Minibinder variants against a Trm112 family protein from Planctomycetia

Sequence of the target, a Trm112 family protein or possibly one domain of it: MIHPQLLSILRCPTTQSQLQIADQAVIESVNVAIARGKMQSRVMETLTRPLDSGLVNADGSLLMPVYENIPDMNPDDAIDLEQLEQLDQKTTEGSE

Sequence of the starting binder: SEEEVEEVAKEVYDNVVGEFPKEKEEYPELYREVEDLVVNQANYLYDMIRTEAGKDPNVEWDKDFFDLVMDFLVKSVRLQARRIVKRELRRR

The predicted pose of the binder on its target:
């Protein structure tokens, strides 16, 4: 568990907004996408390791992955959560 | 306290190199990239924490808080560096 005092001080490396521990449902959705090879980092690296948890910025746009209770604060490793919405919207095949 | 950030970066670099001694000899450029990343990330995290802690009057920058920050820096940057090394080794 990240120390609460540090959590209150850390800021999103991209937006400089305050961070919160992500809801379990968000982490589970991200991990399902990772298992299917559908989740990419901001530098377009396809993720292969499931997250233990994550830190979400204030507007809910970016997720900093947490592995073994240690957040990865490199902005290149951040996860754009719009990917979850886009996956939900692609319920039909690309026949369009 | 820049000297202490440099000490953290050296400790992280030594730990990562110690996990892959044979690979270091085969891919010395990879481990130079890790060193640069470790230094840059340690400086970034330290500067962020110092700036935001300075805005909060309830935070006292004493030895106990400094030790907490340095412990966090070591762990956070080491995990990140280990991820990068493993990723690059898969490519090779």
């Amino acid at each position: 568990m990240i120390h609460p005092q540090l959590l209150s001080i850390l800021r999103c490396p991209t937006t400089q907004s305050q961070l919160q521990i992500a809801d379990q449902a968000v982490i589970e959705s991200v991990n399902v996408a990772i298992a299917r090879g559908k989740m990419q980092s901001r530098v377009m690296e396809t993720l292969t390791r499931p997250l233990d948890s994550g830190l979400v910025n204030a507007d809910g746009s970016l997720l900093m992955p947490v592995y073994e209770n240690i957040p990865d604060m490199n902005p290149d490793d951040a996860i754009d959560l719009e990917q979850l919405e886009q996956l939900d919207q692609k319920t039909t095949e690309g026949s369009e | 306290s820049e000297e202490e950030v440099e000490e953290v970066a050296k400790e992280v670099y030594d730990n990562v190199v110690g996990e892959f001694p044979k690979e270091k000899e085969e891919y010395p450029e990879l481990y130079r990239e890790v060193e640069d990343l470790v230094v840059n990330q340690a400086n970034y995290l330290y500067d962020m924490i110092r700036t935001e802690a300075g805005k909060d009057p309830n935070v006292e920058w004493d030895k106990d808080f400094f030790d907490l920050v340095m412990d966090f820096l070591v762990k956070s940057v080491r995990l990140q560096a280990r991820r990068i090394v493993k990723r690059e080794l898969r490519r090779r």

All structures described here, and all gains, losses and neutral effects, are computed rather than measured.

1. The first mutant is p.Glu52Asp. In helix 3 of the starting binder, Glu52 lies against target Ile9 and Arg11 and forms a salt bridge with the arginine. Predicted binding after the change is reduced, so the starting design remains the running best. Asp52 keeps the salt bridge but loses the packing, and binder Ile49 loses contact with target Leu10. Charge alone seems insufficient here, and the extra methylene of glutamate probably helps the side chain lie along the target.

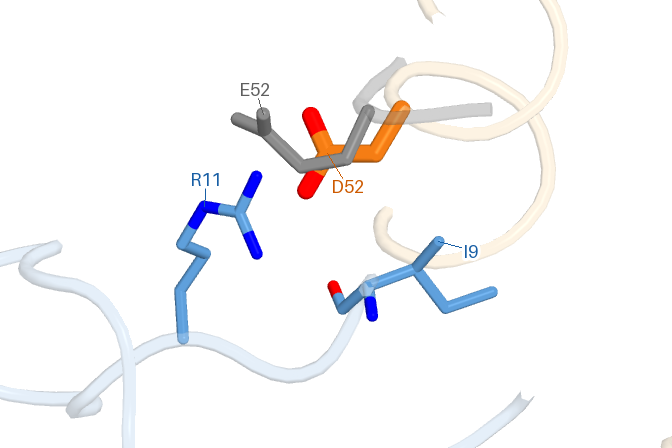
Close-up of p.Glu52Asp with target Ile9 and Arg11, showing the old side chain in gray, the new one in orange and target residues in blue. In every panel, a dashed line is a polar contact in that particular model; the text follows the consensus of the predictions, so the two can differ.

2. The mutant p.Phe72Asp/p.Lys75Gln alters helix 4, where Phe72 sits against target Leu6, Leu10 and Pro71, and Lys75 against target Ile70. Our model suggests that the pair greatly hinders recognition of the target, and it is dropped. The binder cannot be placed reliably, so its new contacts are unknown. A carboxylate facing a nonpolar patch is a plausible cause, although this mutant does not separate the two changes.

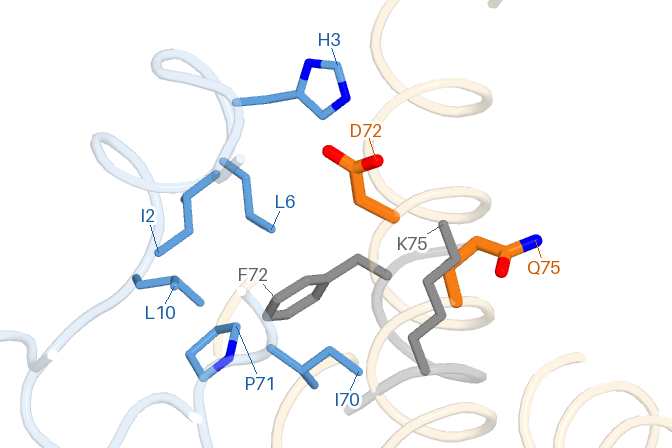
The changes p.Phe72Asp/p.Lys75Gln, with target Leu6, Leu10, Ile70 and Pro71 among the residues drawn.

3. The change p.Phe72Ile replaces the same ring, which touches target Leu6, Leu10 and Pro71, with a branched aliphatic side chain. According to the structural model, it decreases binding, and Phe72 stays. Again no dependable arrangement of the complex emerges. Isoleucine is also hydrophobic, which suggests that this patch needs the size or flat shape of the ring as well.

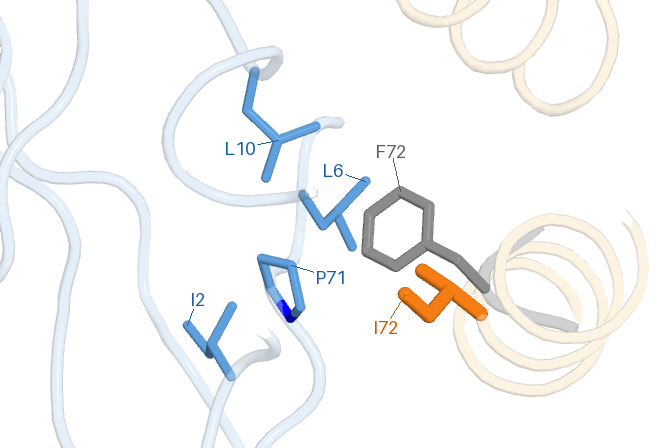
The change p.Phe72Ile, with target Ile2, Leu6, Leu10 and Pro71.

4. In p.Phe65Met, the residue replaced is another helix 4 aromatic, which rests on target Gln5 and Ile9. The mutant is predicted to be about as good a binder as the running best and is not kept. Met65 reaches the same target residues, so a flexible nonpolar chain can apparently stand in for this ring.

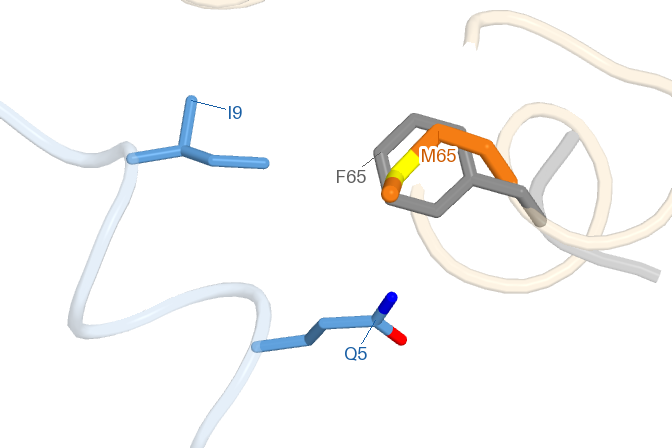
The change p.Phe65Met, with target Gln5 and Ile9.

5. The change p.Leu37Asp puts a negative charge in helix 3, where Leu37 has no consistent contact with the target. It is expected to leave binding much as it is, and the running best stands. Asp37 makes no lasting contact either, probably because neither side chain extends far enough.

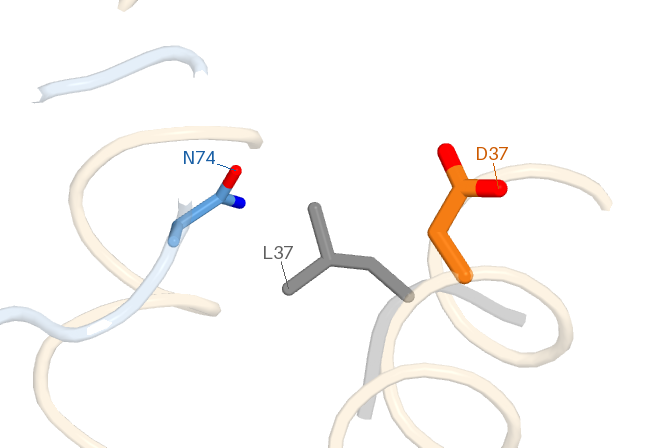
The change p.Leu37Asp, with target Asn74.

6. The change p.Leu37Phe puts an aromatic ring in place of the same leucine, which lacks a stable partner on the target. Predicted binding after this change is greatly improved, and the mutant becomes the running best. Phe37 lies against target Asn74. Elsewhere, binder Ile49 gains contact with target Leu6 and binder Gln80 with target Met73, while binder Leu68 loses target Leu6. The larger side chain likely spans a gap that leucine and aspartate leave open, and it may shift how the helices sit.

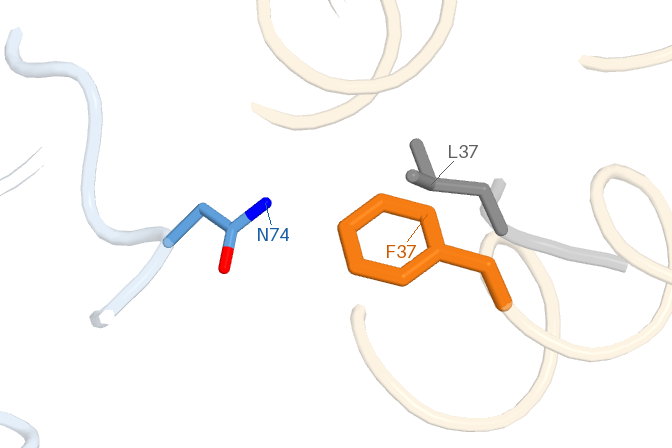
The change p.Leu37Phe, with target Asn74.

7. With Phe37 now in place, p.Phe65Gln/p.Leu68Tyr changes two helix 4 residues: Phe65, which touches target Gln5 and Ile9, and Leu68, which touches target His3. Our model suggests that the pair severely impairs recognition, and neither change is carried forward. There is no trustworthy bound structure to inspect. Glutamine may be too polar to cover target Ile9 as phenylalanine and methionine do, or tyrosine may be too bulky beside target His3, but the effects cannot be told apart.

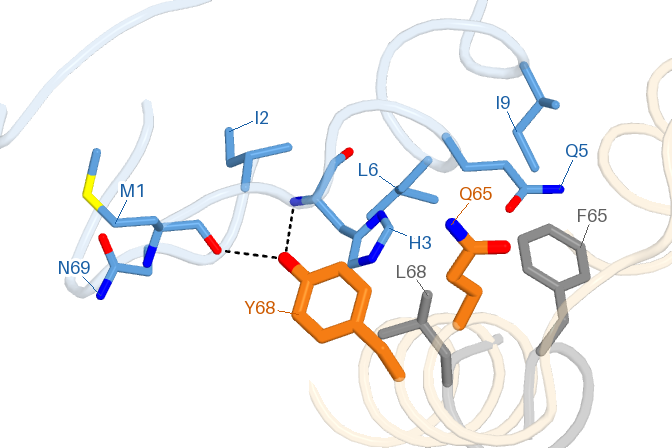
The changes p.Phe65Gln/p.Leu68Tyr, with target His3, Gln5, Leu6 and Ile9 among the residues drawn.

8. The change p.Phe72Ile returns, this time in the binder carrying Phe37, where Phe72 still meets target Leu6, Leu10 and Pro71. According to the structural model, it decreases binding sharply, and the running best is unchanged. The binder's position on the target is again uncertain. Isoleucine fares poorly in both backgrounds, which suggests that the contact gained at binder position 37 cannot make up for this ring.

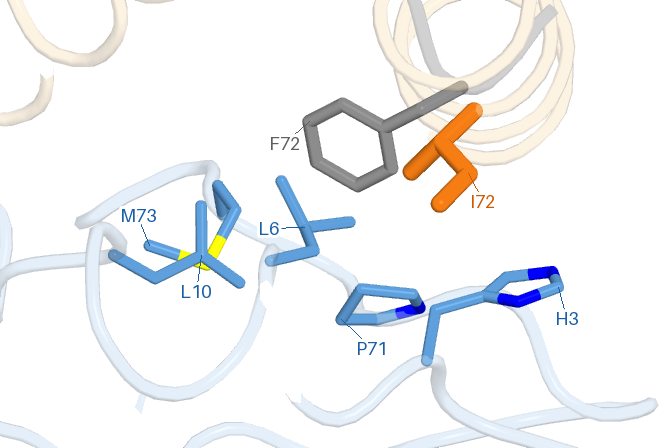
The change p.Phe72Ile, with target His3, Leu6, Leu10, Pro71 and Met73.

9. The mutant p.Leu68Met places a longer, unbranched side chain where helix 4 touches target His3. It is modelled as about equal to the running best, so Leu68 is retained. Met68 keeps target His3 and also reaches target Leu6. The extra contact may be too peripheral to matter, or it may be offset by the cost of ordering a more flexible chain.

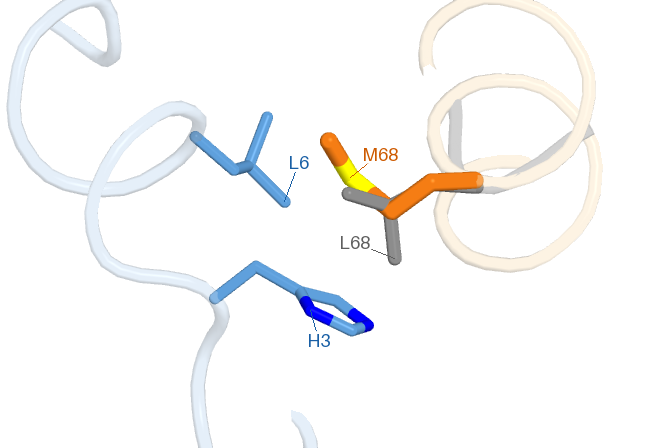
The change p.Leu68Met, with target His3 and Leu6.

10. The change p.Ala53Ser adds a hydroxyl to a helix 3 residue that only grazes target Ile9. It is expected to make little difference to binding and is not adopted. Ser53 rests more fully against Ile9, but a small polar group probably gains little from meeting a hydrocarbon side chain.

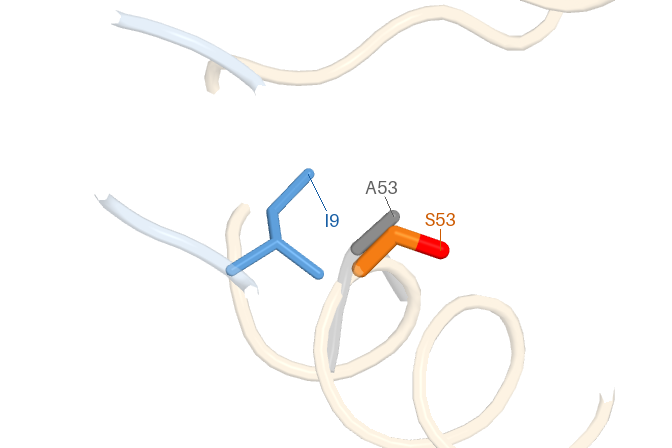
The change p.Ala53Ser, with target Ile9.

11. The change p.Ser1Gly removes the side chain at the binder's N terminus, which has no regular contact with the target. Computed binding is improved, and Gly1 joins Phe37 in the running best. Glycine does not engage the target either, and binder Val59 loses its packing against target Ile9. These contacts do not explain the gain.

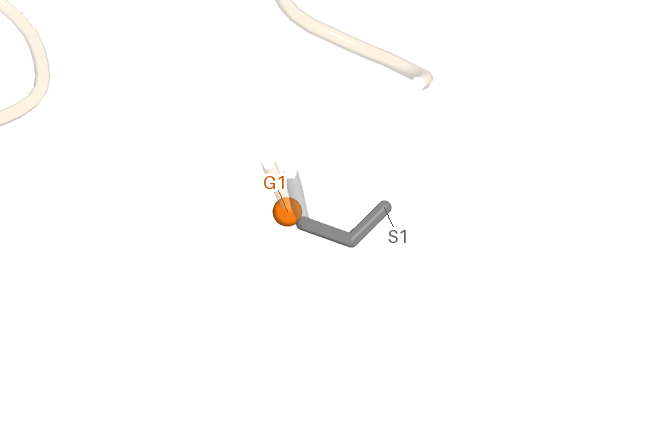
The change p.Ser1Gly, with no target residue near enough to be drawn.

12. The change p.Ile84Leu moves the branch point of a helix 4 side chain that just brushes target Asn74. Our model suggests that recognition is essentially unaffected, and Ile84 stays. Leu84 has no persistent contact with the target, so the original light touch probably contributes little.

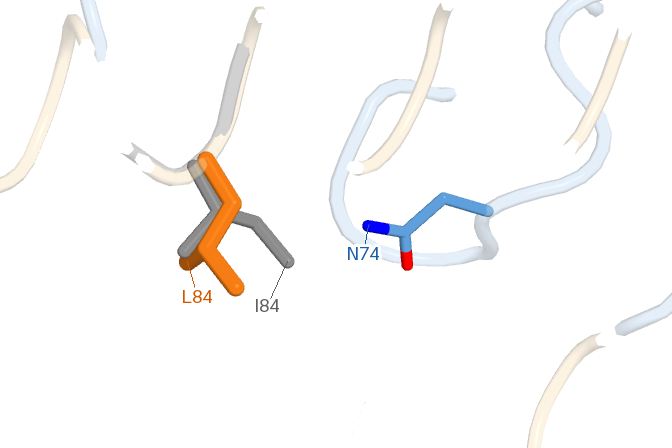
The change p.Ile84Leu, with target Asn74.

13. The change p.Arg87Gln removes a positive charge late in helix 4, where Arg87 lies along target Glu45 and forms salt bridges with it and with target Asp77. According to the structural model, binding decreases, so Arg87 is kept. Gln87 still touches Glu45, but the salt bridges are gone. Binder Gln80 also loses its packing against target Asp72 and Met73, while binder Tyr44 picks up target Pro13. The likely reason is that a neutral amide cannot complement this acidic patch as arginine does.

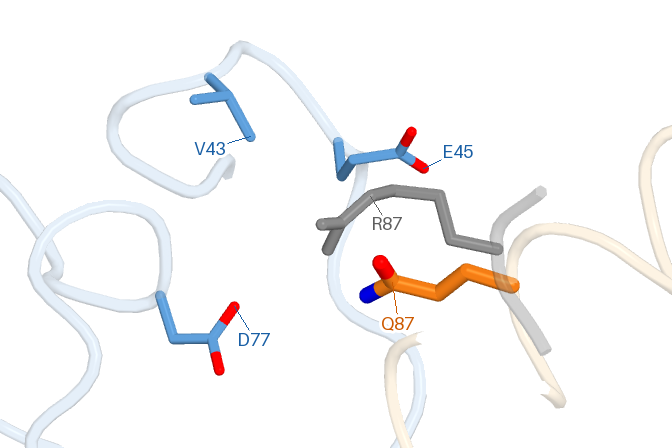
The change p.Arg87Gln, with target Val43, Glu45 and Asp77.

14. The mutant p.Lys75Tyr/p.Arg90Ser alters helix 4 at Lys75, which leans on target Ile70, and at Arg90, which forms a salt bridge with target Glu45. It is predicted to bind about as well as the running best and is set aside. Tyr75 maintains the contact with Ile70, whereas Ser90 has no stable partner. The bridge from Arg90 may be dispensable because binder Arg87 also pairs with Glu45, although the two changes could be cancelling each other.

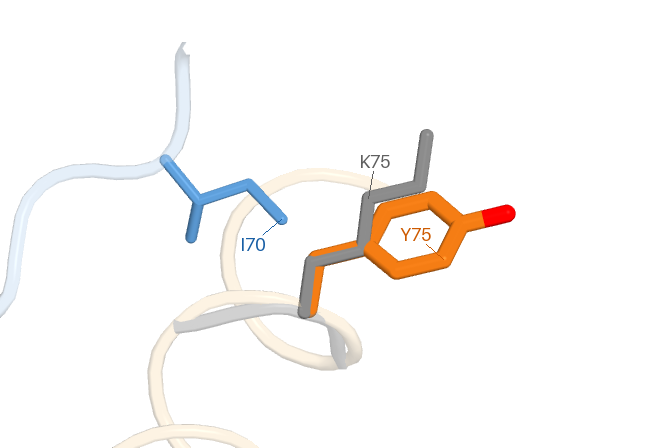
The change p.Lys75Tyr, with target Ile70.

15. The change p.Asp56Glu lengthens an acidic residue in the binder loop after helix 3, where Asp56 skims target Ser8 and Ile9. Binding is expected to stay about level, and the change is not taken up. Glu56 forms a salt bridge with target Arg11. That arginine already has a partner in binder Glu52, which may be why another, offered from a loop, adds little.

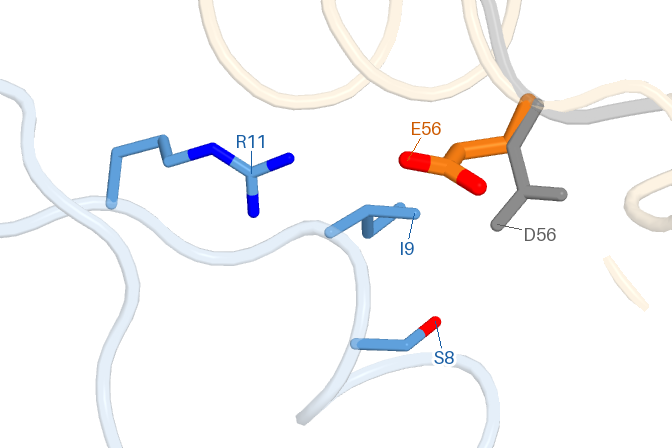
The change p.Asp56Glu, with target Ser8, Ile9 and Arg11.

16. The change p.Lys75Met replaces the lysine lying against target Ile70 with an uncharged chain of similar shape. Predicted binding is about the same, and Lys75 remains. Met75 touches Ile70 as lysine and tyrosine do, so this contact seems to rely on the nonpolar part of the side chain and to need no charge.

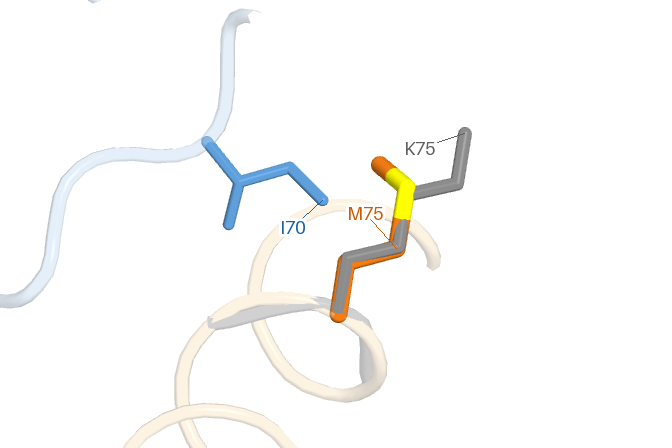
The change p.Lys75Met, with target Ile70.

17. The mutant p.Tyr31Phe/p.Ile49Met alters helix 3, where Tyr31 makes no sustained contact with the target and Ile49 sits against target Leu6, Ile9 and Leu10. Our model suggests that the pair enhances recognition, and both changes enter the running best. Phe31 also stays off the target. Met49 keeps Ile9 and Leu10 but gives up Leu6, and binder Ala53 now rests on target Ile9. Methionine may let the helix settle more closely, or losing the tyrosine hydroxyl may suit the binder's own fold, but neither change can be credited alone.

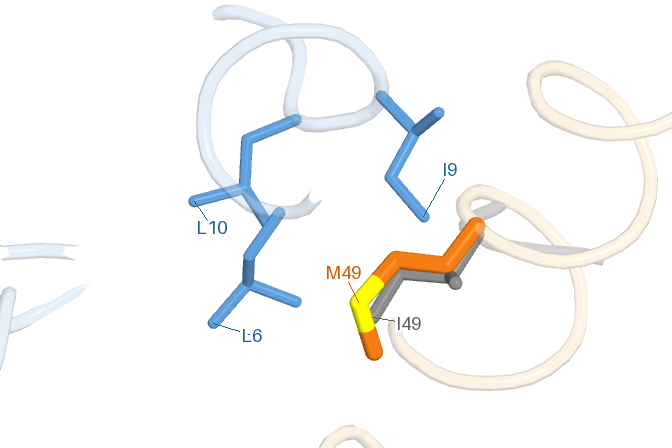
The change p.Ile49Met, with target Leu6, Ile9 and Leu10.

18. The change p.Val59Lys puts a long, charged side chain in the binder loop between helices 3 and 4, where Val59 makes only glancing contact with target Gln5, Ser8 and Ile9. According to the structural model, binding is largely unaffected, and Val59 is retained. Lys59 lies against target Ile9 while binder Ala53 loses that contact, so one interaction probably just replaces another.

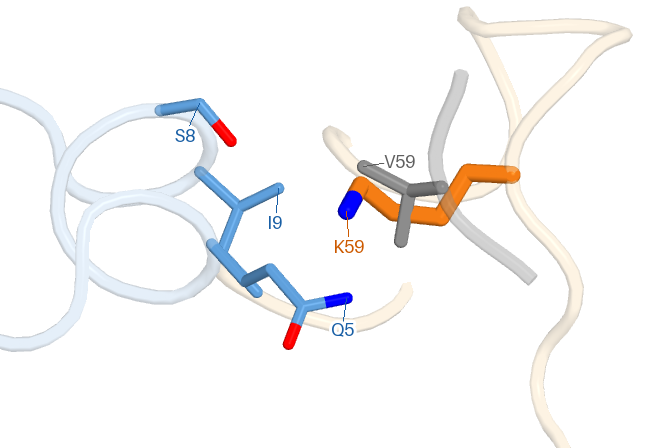
The change p.Val59Lys, with target Gln5, Ser8 and Ile9.

The best design overall is p.Ser1Gly/p.Tyr31Phe/p.Leu37Phe/p.Ile49Met. It is predicted to bind far better than the starting binder, and its interface is modelled with confidence.

Its sequence: GEEEVEEVAKEVYDNVVGEFPKEKEEYPELFREVEDFVVNQANYLYDMMRTEAGKDPNVEWDKDFFDLVMDFLVKSVRLQARRIVKRELRRR

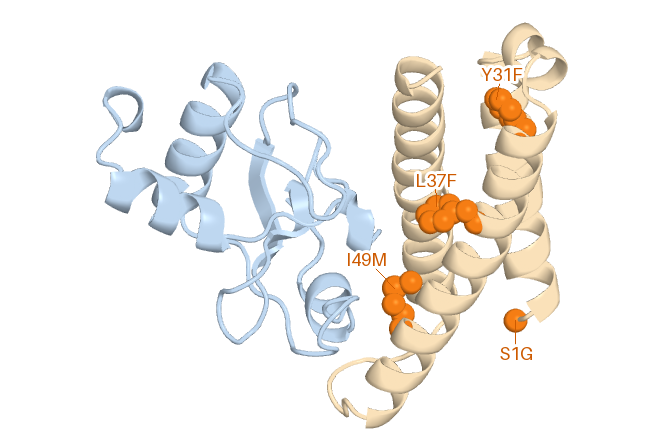
The whole final complex, with the target in pale blue, the binder in pale orange and the side chains that differ from the start as orange spheres.

The predictions favor a binder that covers the target's nonpolar patch of Leu6, Ile9, Leu10 and Pro71 with hydrophobic side chains from helices 3 and 4. Binder position 72 does best with phenylalanine among the residues tried, while positions 65 and 68 also accept methionine. Met49 is supported only in combination with Phe31. Beside this patch, glutamate at binder position 52 supplies both charge and packing to target Arg11.

Along the target loop from Ile70 to Asn74, the clearest predicted gain comes from a ring at binder position 37 that reaches Asn74, while position 75 appears to need only a side chain able to lie against Ile70. In the final model, binder Gln41, Ser76 and Gln80 hydrogen-bond to this loop's backbone, and binder Arg83 pairs with target Glu45, Asp72 and Asp77, though none of these binder positions is varied. The same acidic patch favors arginine at binder position 87.

The predictions argue against replacing binder Phe72 with a smaller residue, shortening Glu52, neutralizing Arg87, or combining Gln65 with Tyr68. They give little reward for the extra contacts made by changes at binder positions 53, 56 and 59, and favor keeping the hydrophobic cover, the ring against target Asn74, and the salt bridges from binder Glu52 and Arg87.